The target is a bacterial dinitrogenase iron-molybdenum cofactor biosynthesis domain-containing protein.

Target sequence: MKICLPTEGKNGLSEVVHNHFGSAKYFTIYDTSLKLIEIIKNDNEHHEHGSCNPVGSISKYNIDAIMTNGMGRRAVQKLNDDGIKVYLLDGNTVNEAIKNFETNKLTELTSENACGGHGCH

Starting minibinder sequence: PPYFSEKEYKRMLKELKKEIKKEFKKNGVKLSDKEALKMAKEYIYMPMWGFTPEIIAEDAWDEAQ

Predicted starting complex, target first:
Amino acid sequence: MKICLPTEGKNGLSEVVHNHFGSAKYFTIYDTSLKLIEIIKNDNEHHEHGSCNPVGSISKYNIDAIMTNGMGRRAVQKLNDDGIKVYLLDGNTVNEAIKNFETNKLTELTSENACGGHGCH
Amino acid sequence: PPYFSEKEYKRMLKELKKEIKKEFKKNGVKLSDKEALKMAKEYIYMPMWGFTPEIIAEDAWDEAQ
């Protein structure tokens, strides 16, 4: 199972999770079966370099789930339609979030319980 | 490979800026062009997940709350 977390940088399991999925500069992908990490840099350097962002479509990474502190209803629905589950992030580092996922059965976001433009405090 | 050509990048920024302003205005908040453009640049990579500008704008509003 491949789980994608928004992160502040590229330091792997010890890296700090980023609070906002949509504005993250890095994604850290953890493969629970192989216990391997893959990192995507989403830095907006292409406007300075013209052609240096190689990320392309996320589909080639075969991501099964993401973690986030919150996400809008239509965004959650879009991911679910593509076969990607969304979980509430719990933890300050990648390692903590993975442990909490594996032991605590994190809350799954669906289009029914996601923040749909009405104040998620 | 960039995820956008320069032309597509400028077009997407314009579209994201428009949709972000529209979404915030719908929720009673009027963003300046400069504020909306800053947000559009922060979210410019979300289309790689298959999100439309409208969905990205909704997500930007939700994250700002």

All structures and outcomes described here were computed, and none was measured in an experiment.

In round 1, P2F gave a predicted gain in binding. Pro2, in the binder's N-terminal loop, had only grazed target Asn53, whereas phenylalanine packed against both Asn53 and Pro54. The broader ring probably covered this target loop better, although binder Met48 lost contact with target Val55. This design became the baseline.

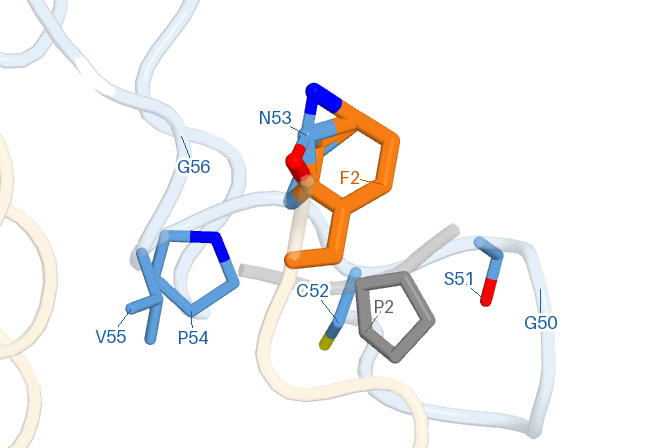
P2F near target Asn53 and Pro54, with the old side chain gray, the new one orange and target residues blue. The close-ups each come from a single predicted structure, whose polar contacts are dashed; the description keeps to bonds found in a majority of the models.

Round 2 tested Y9I/Y45W/F51Q, a large predicted loss. In the baseline, helix 1 residue Tyr9 lay against target His47, helix 2 residue Tyr45 against Asn42–Asn44, Asn53 and Pro54, and loop residue Phe51 against Ala75, Lys78 and Leu79. The variant had no reliable pose, and the three mutations could not be judged separately.

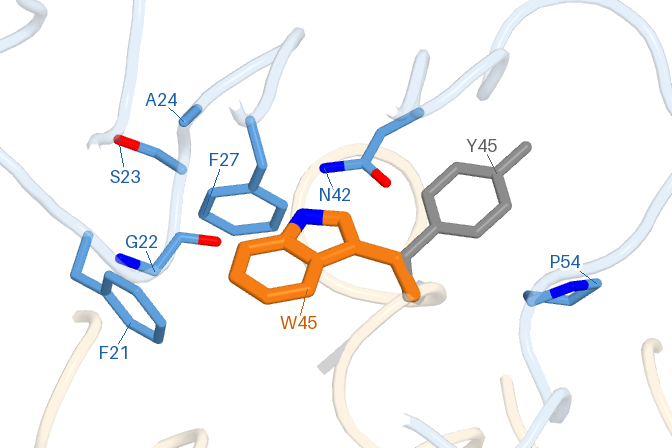
Y45W overlaid on the baseline pose, near target Phe27, Asn42 and Pro54.

Y45Q/F51Q/I55E, in round 3, was also predicted to impair binding severely. Besides replacing two aromatic rings, it put a charge in helix 3, where Ile55 had packed against target Arg74 and Ala75. No credible complex emerged, perhaps because so much nonpolar surface was removed at once.

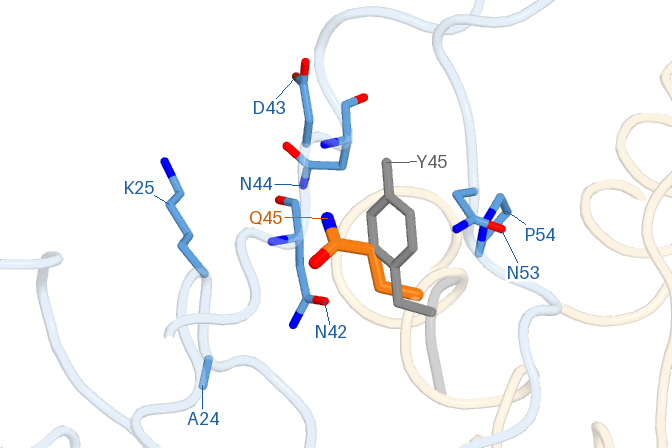
Y45Q overlaid on the baseline pose, near target Asn42, Asp43 and Asn44.

Round 4 tried M48I, in helix 2, and brought a predicted loss. Met48 had touched target Ile40 and Ile58. The shorter, branched isoleucine kept the packing and backbone hydrogen bond with Ile58 but no longer reached Ile40. The pose shifted, and hydrogen bonds to target Asn44 and Gly22 disappeared, suggesting that the cost extended beyond the mutated site.

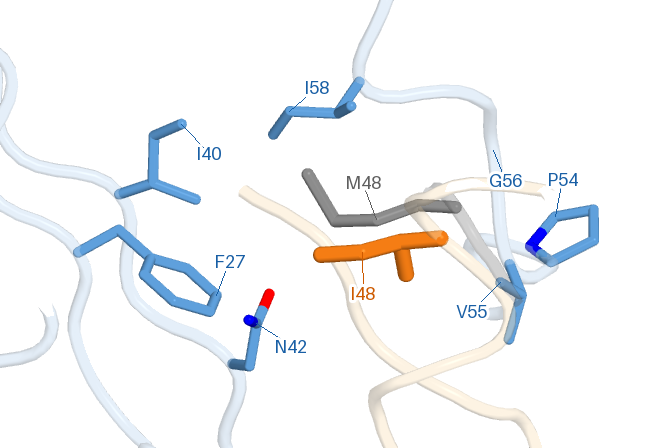
M48I beside target Ile40 and Ile58.

In round 5, F2P/Y3F/M48P produced a large predicted loss. It removed the ring lying against target Asn53 and Pro54, took the hydroxyl from loop residue Tyr3 beside target Val55, and placed proline in helix 2. No pose could be assigned with confidence. Proline lacks an amide hydrogen and may have disturbed the helix or its backbone bond to target Ile58, but it was not tested alone.

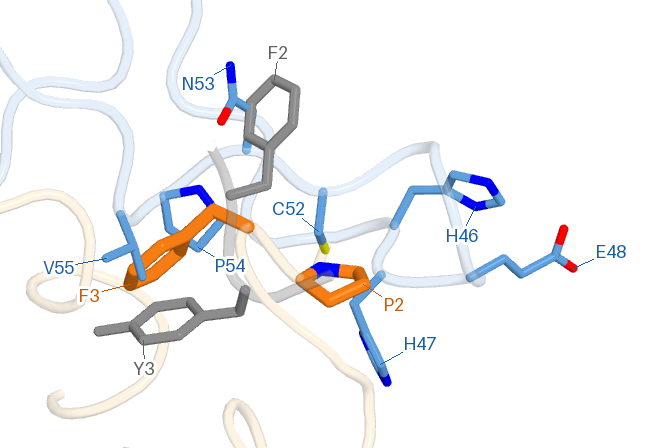
Y3F and F2P overlaid on the baseline pose, near target Asn53, Pro54 and Val55.

F2Y/E42D/E58D left predicted binding essentially unchanged in round 6. Tyr2 only brushed the target loop, position 42 in helix 2 remained peripheral, and the shorter Asp58 in helix 3 lost the salt bridge to target Arg74. New packing by binder Phe4 on target Pro54, and by Met48 on target Phe27 and Val55, may have compensated. The baseline was retained.

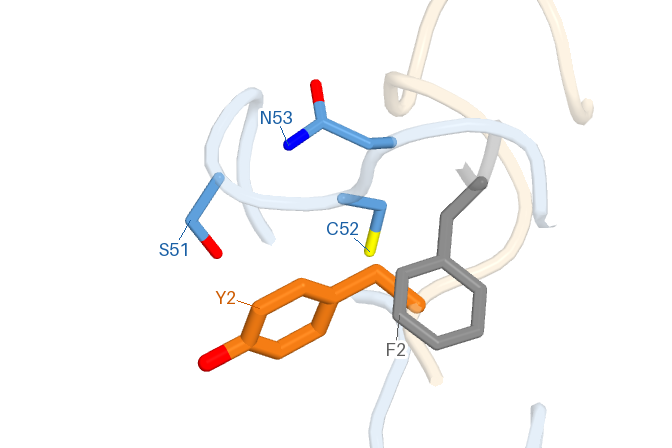
F2Y near target Ser51, Cys52 and Asn53, with the old binder overlaid on the new pose.

Round 7 combined F2P/M48I/I55Q for a predicted gain. The restored Pro2 made no stable contact, Ile48 packed against target Phe27 and Ile58, and Gln55 met Lys78 instead of Arg74 and Ala75. As the pose shifted, binder Glu23 formed a salt bridge with target Arg74, and Glu42 made backbone hydrogen bonds with target His20 and Ser23. M48I had been unfavorable alone, so its effect appeared to depend on context. All three mutations entered the baseline.

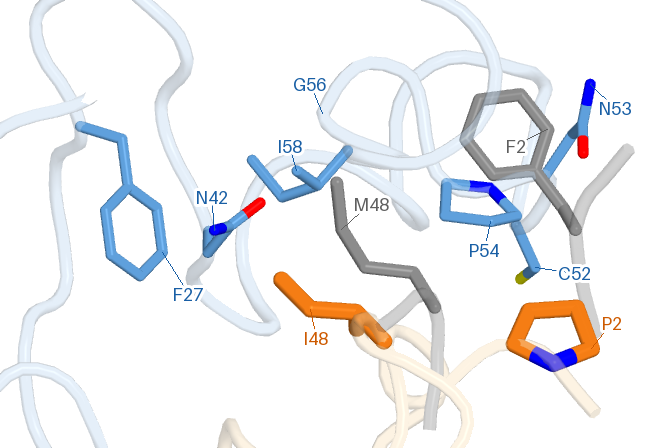
M48I and F2P, with target Phe27, Asn53, Pro54 and Ile58.

For Y3M/F4Y/F51E, in round 8, the result was a large predicted loss. Tyr3 and Phe4 had rested on target Asp43 and Pro54, while Phe51 had covered Ala75, Lys78 and Leu79. Two separate patches were thus altered together, and no dependable pose remained to show which mattered.

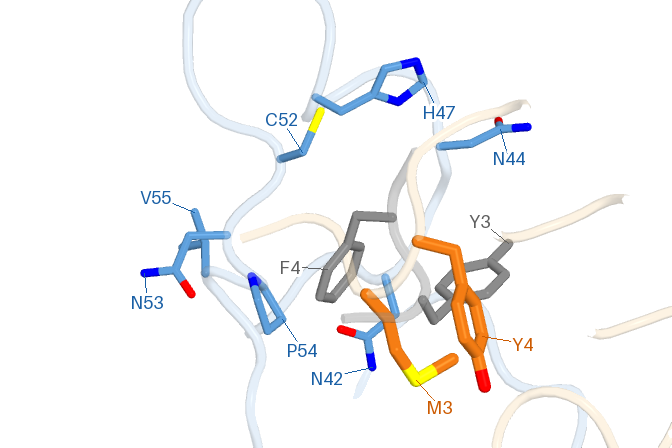
Y3M and F4Y overlaid on the baseline pose, near target Asp43 and Pro54.

Round 9 tested I48V, which was predicted to impair binding sharply. Valine still touched target Ile58 but lost Phe27. Being one carbon smaller, it probably filled this hydrophobic site less well, although that contact alone hardly explained so large an effect.

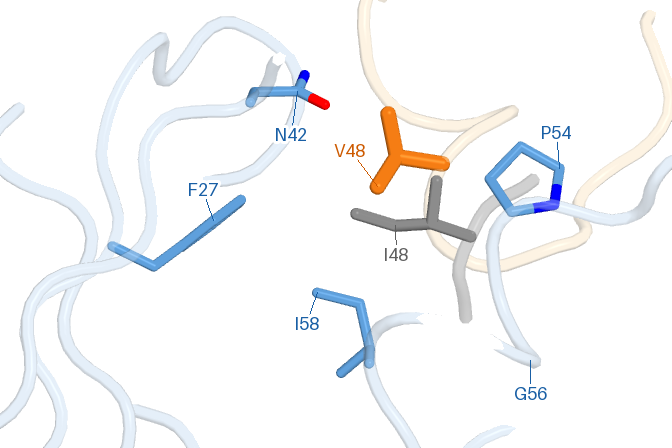
I48V beside target Phe27 and Ile58.

In round 10, F4I/E58K led to a large predicted loss. Phe4 had packed against target Pro54, and Glu58 had packed and hydrogen-bonded with Arg74. The variant's placement was uncertain. Repulsion between lysine and arginine was a plausible cause, but loss of the ring could also have contributed.

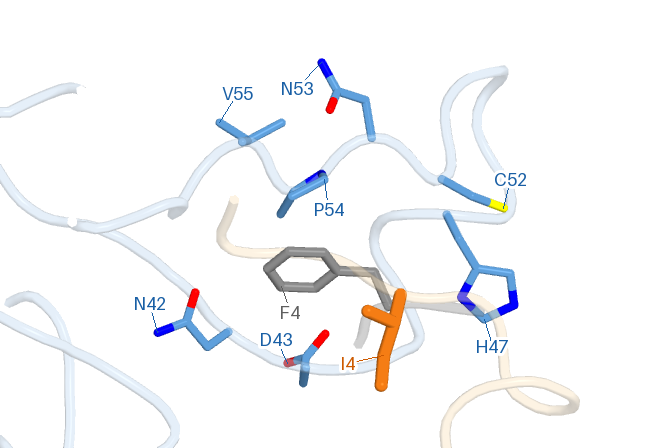
F4I overlaid on the baseline pose, near target Asn53, Pro54 and Val55.

The helix 3 mutation E63D gave a large predicted loss in round 11. Glu63 had hydrogen-bonded to target His20 and packed against Met71. Aspartate yielded no reliable pose. It preserved the charge with one less methylene, which suggested that reach or nonpolar surface mattered here.

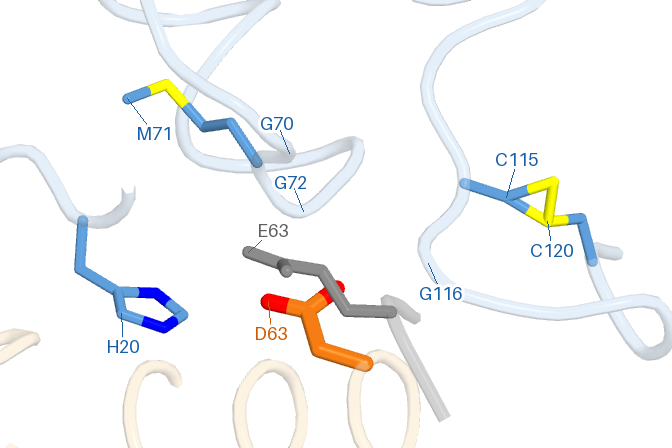
E63D near target His20 and Met71.

Round 12 introduced Q65R at the binder's C terminus, and a large predicted loss followed. Gln65 had only skimmed target His118 and Gly119, yet the arginine variant could not be placed confidently. These faint contacts did not explain the result.

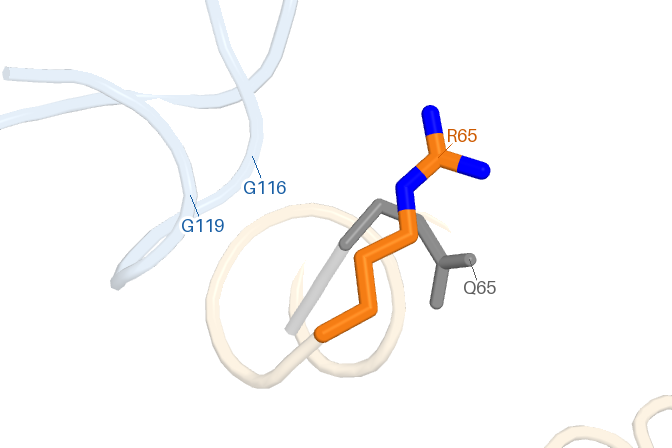
Q65R near target Gly116 and Gly119.

E23D/G50F/D62S, in round 13, was predicted to impair binding greatly. Glu23 in helix 1 and Asp62 in helix 3 had both formed salt bridges with target Arg74, while loop residue Gly50 lay just within reach of Lys78. No credible pose was found. Shortening one acid and removing the other may have released Arg74, or phenylalanine may have strained the loop.

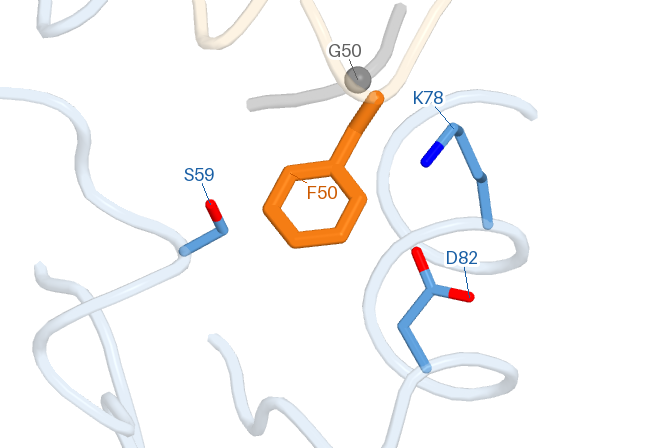
G50F overlaid on the baseline pose, near target Lys78 and Asp82.

Round 14 lengthened two helix 3 acids with D59E/D62E, at a large predicted loss. Asp59 had hydrogen-bonded to the backbone of target Gly72, and Asp62 to that of Arg74. The variant had no dependable pose. Such bonds need precise spacing, which either extra methylene might have upset.

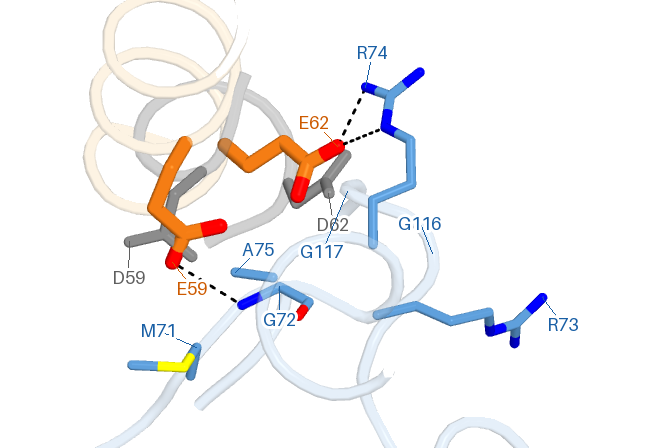
D62E and D59E near target Gly72, Arg74 and Ala75.

In round 15, F51E alone caused a large predicted loss. Phe51 had covered target Ala75, Leu79 and Lys78, and without it no reliable complex was obtained. Although glutamate could in principle pair with lysine, this helical face seemed to need nonpolar packing. The failures of both F51Q combinations and the earlier F51E combination fitted that interpretation.

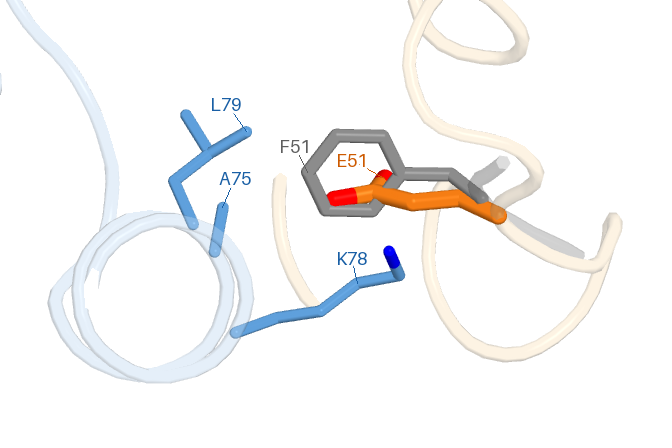
F51E overlaid on the baseline pose, beside target Ala75, Lys78 and Leu79.

Round 16 tested D59N/E63I and delivered a large predicted gain. Asn59 kept the hydrogen bond to target Gly72 and the packing on Ala75 while shedding a charge. Ile63 gave up the bond to His20 but packed against Cys115 as well as Met71, whose sulfur-containing side chains suit a hydrophobic partner. Binder Trp49 also gained a backbone hydrogen bond to target Lys78. The pair became the baseline, though neither mutation could be credited individually.

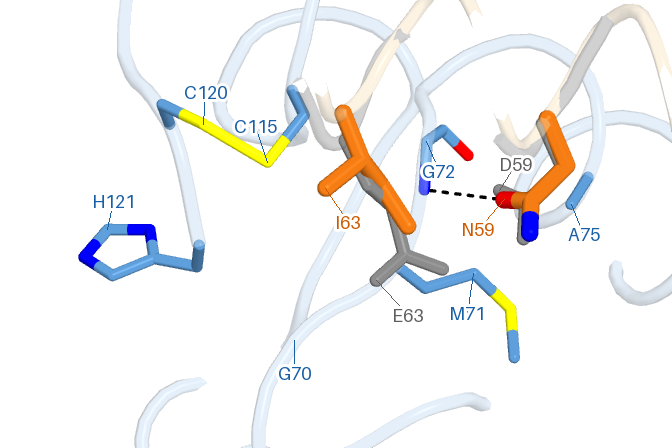
E63I and D59N near target Met71, Gly72, Ala75 and Cys115.

Y3W/Y45L, in round 17, was predicted to improve binding. Tyr3 had by then made only glancing contacts. The larger Trp3 packed against target Ile40, Asn42 and Gly56–Ile58, hydrogen-bonded to Asn42, and formed backbone bonds with Asp43 and Gly56. Leu45 preserved the contacts of Tyr45 with Gly22–Ala24 and Asn42 and added Phe27, which Ile48 no longer touched. Fuller coverage of this patch probably explained the gain, and both mutations were kept.

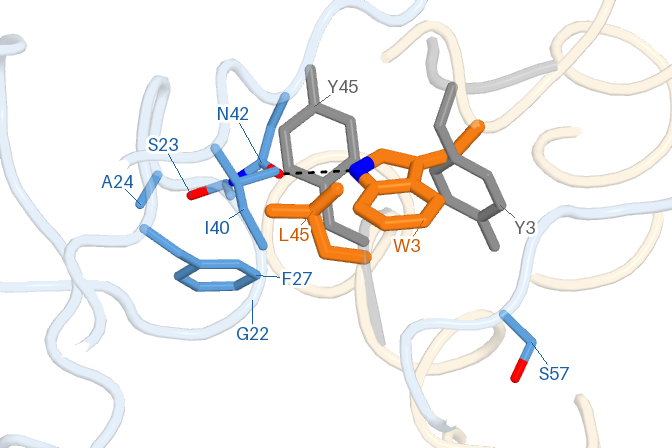
Y3W and Y45L near target Phe27, Ile40, Asn42 and Ser57.

This design was the best overall. It carried Y3W/Y45L/M48I/I55Q/D59N/E63I, with a confidently modelled interface and a large predicted gain over the start.

Final sequence: PPWFSEKEYKRMLKELKKEIKKEFKKNGVKLSDKEALKMAKEYILMPIWGFTPEQIAENAWDIAQ

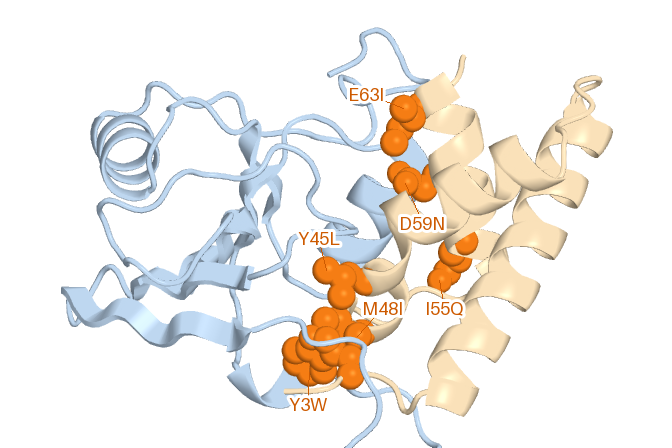
The final complex, with the target pale blue, the binder pale orange and side chains that differ from the start as orange spheres.

For this target, the predictions favored a hydrophobic center. Binder Trp49, never mutated, packed among target Cys4, Phe21, Phe27, Ile58, Ile63, Ile66 and Ile84. Around it, the preferred residues were phenylalanine at binder position 51 against target Ala75, Lys78 and Leu79, isoleucine at 48 against Ile58, and the combination of leucine at 45 and tryptophan at 3 around Asn42.

Along helix 3, they favored a short hydrogen-bonding side chain at 59 for target Gly72, together with a hydrophobic one at 63 for Met71 and Cys115. Binder Glu23, Glu58 and Asp62 supplied negative charge around target Arg74.

The predictions argued against glutamate at 51, valine at 48, aspartate at 63 and arginine at 65, each tested alone. Glutamine at 51, proline at 48, lysine at 58 and longer acids at 59 and 62 also appeared unfavorable, but only in combination with other mutations.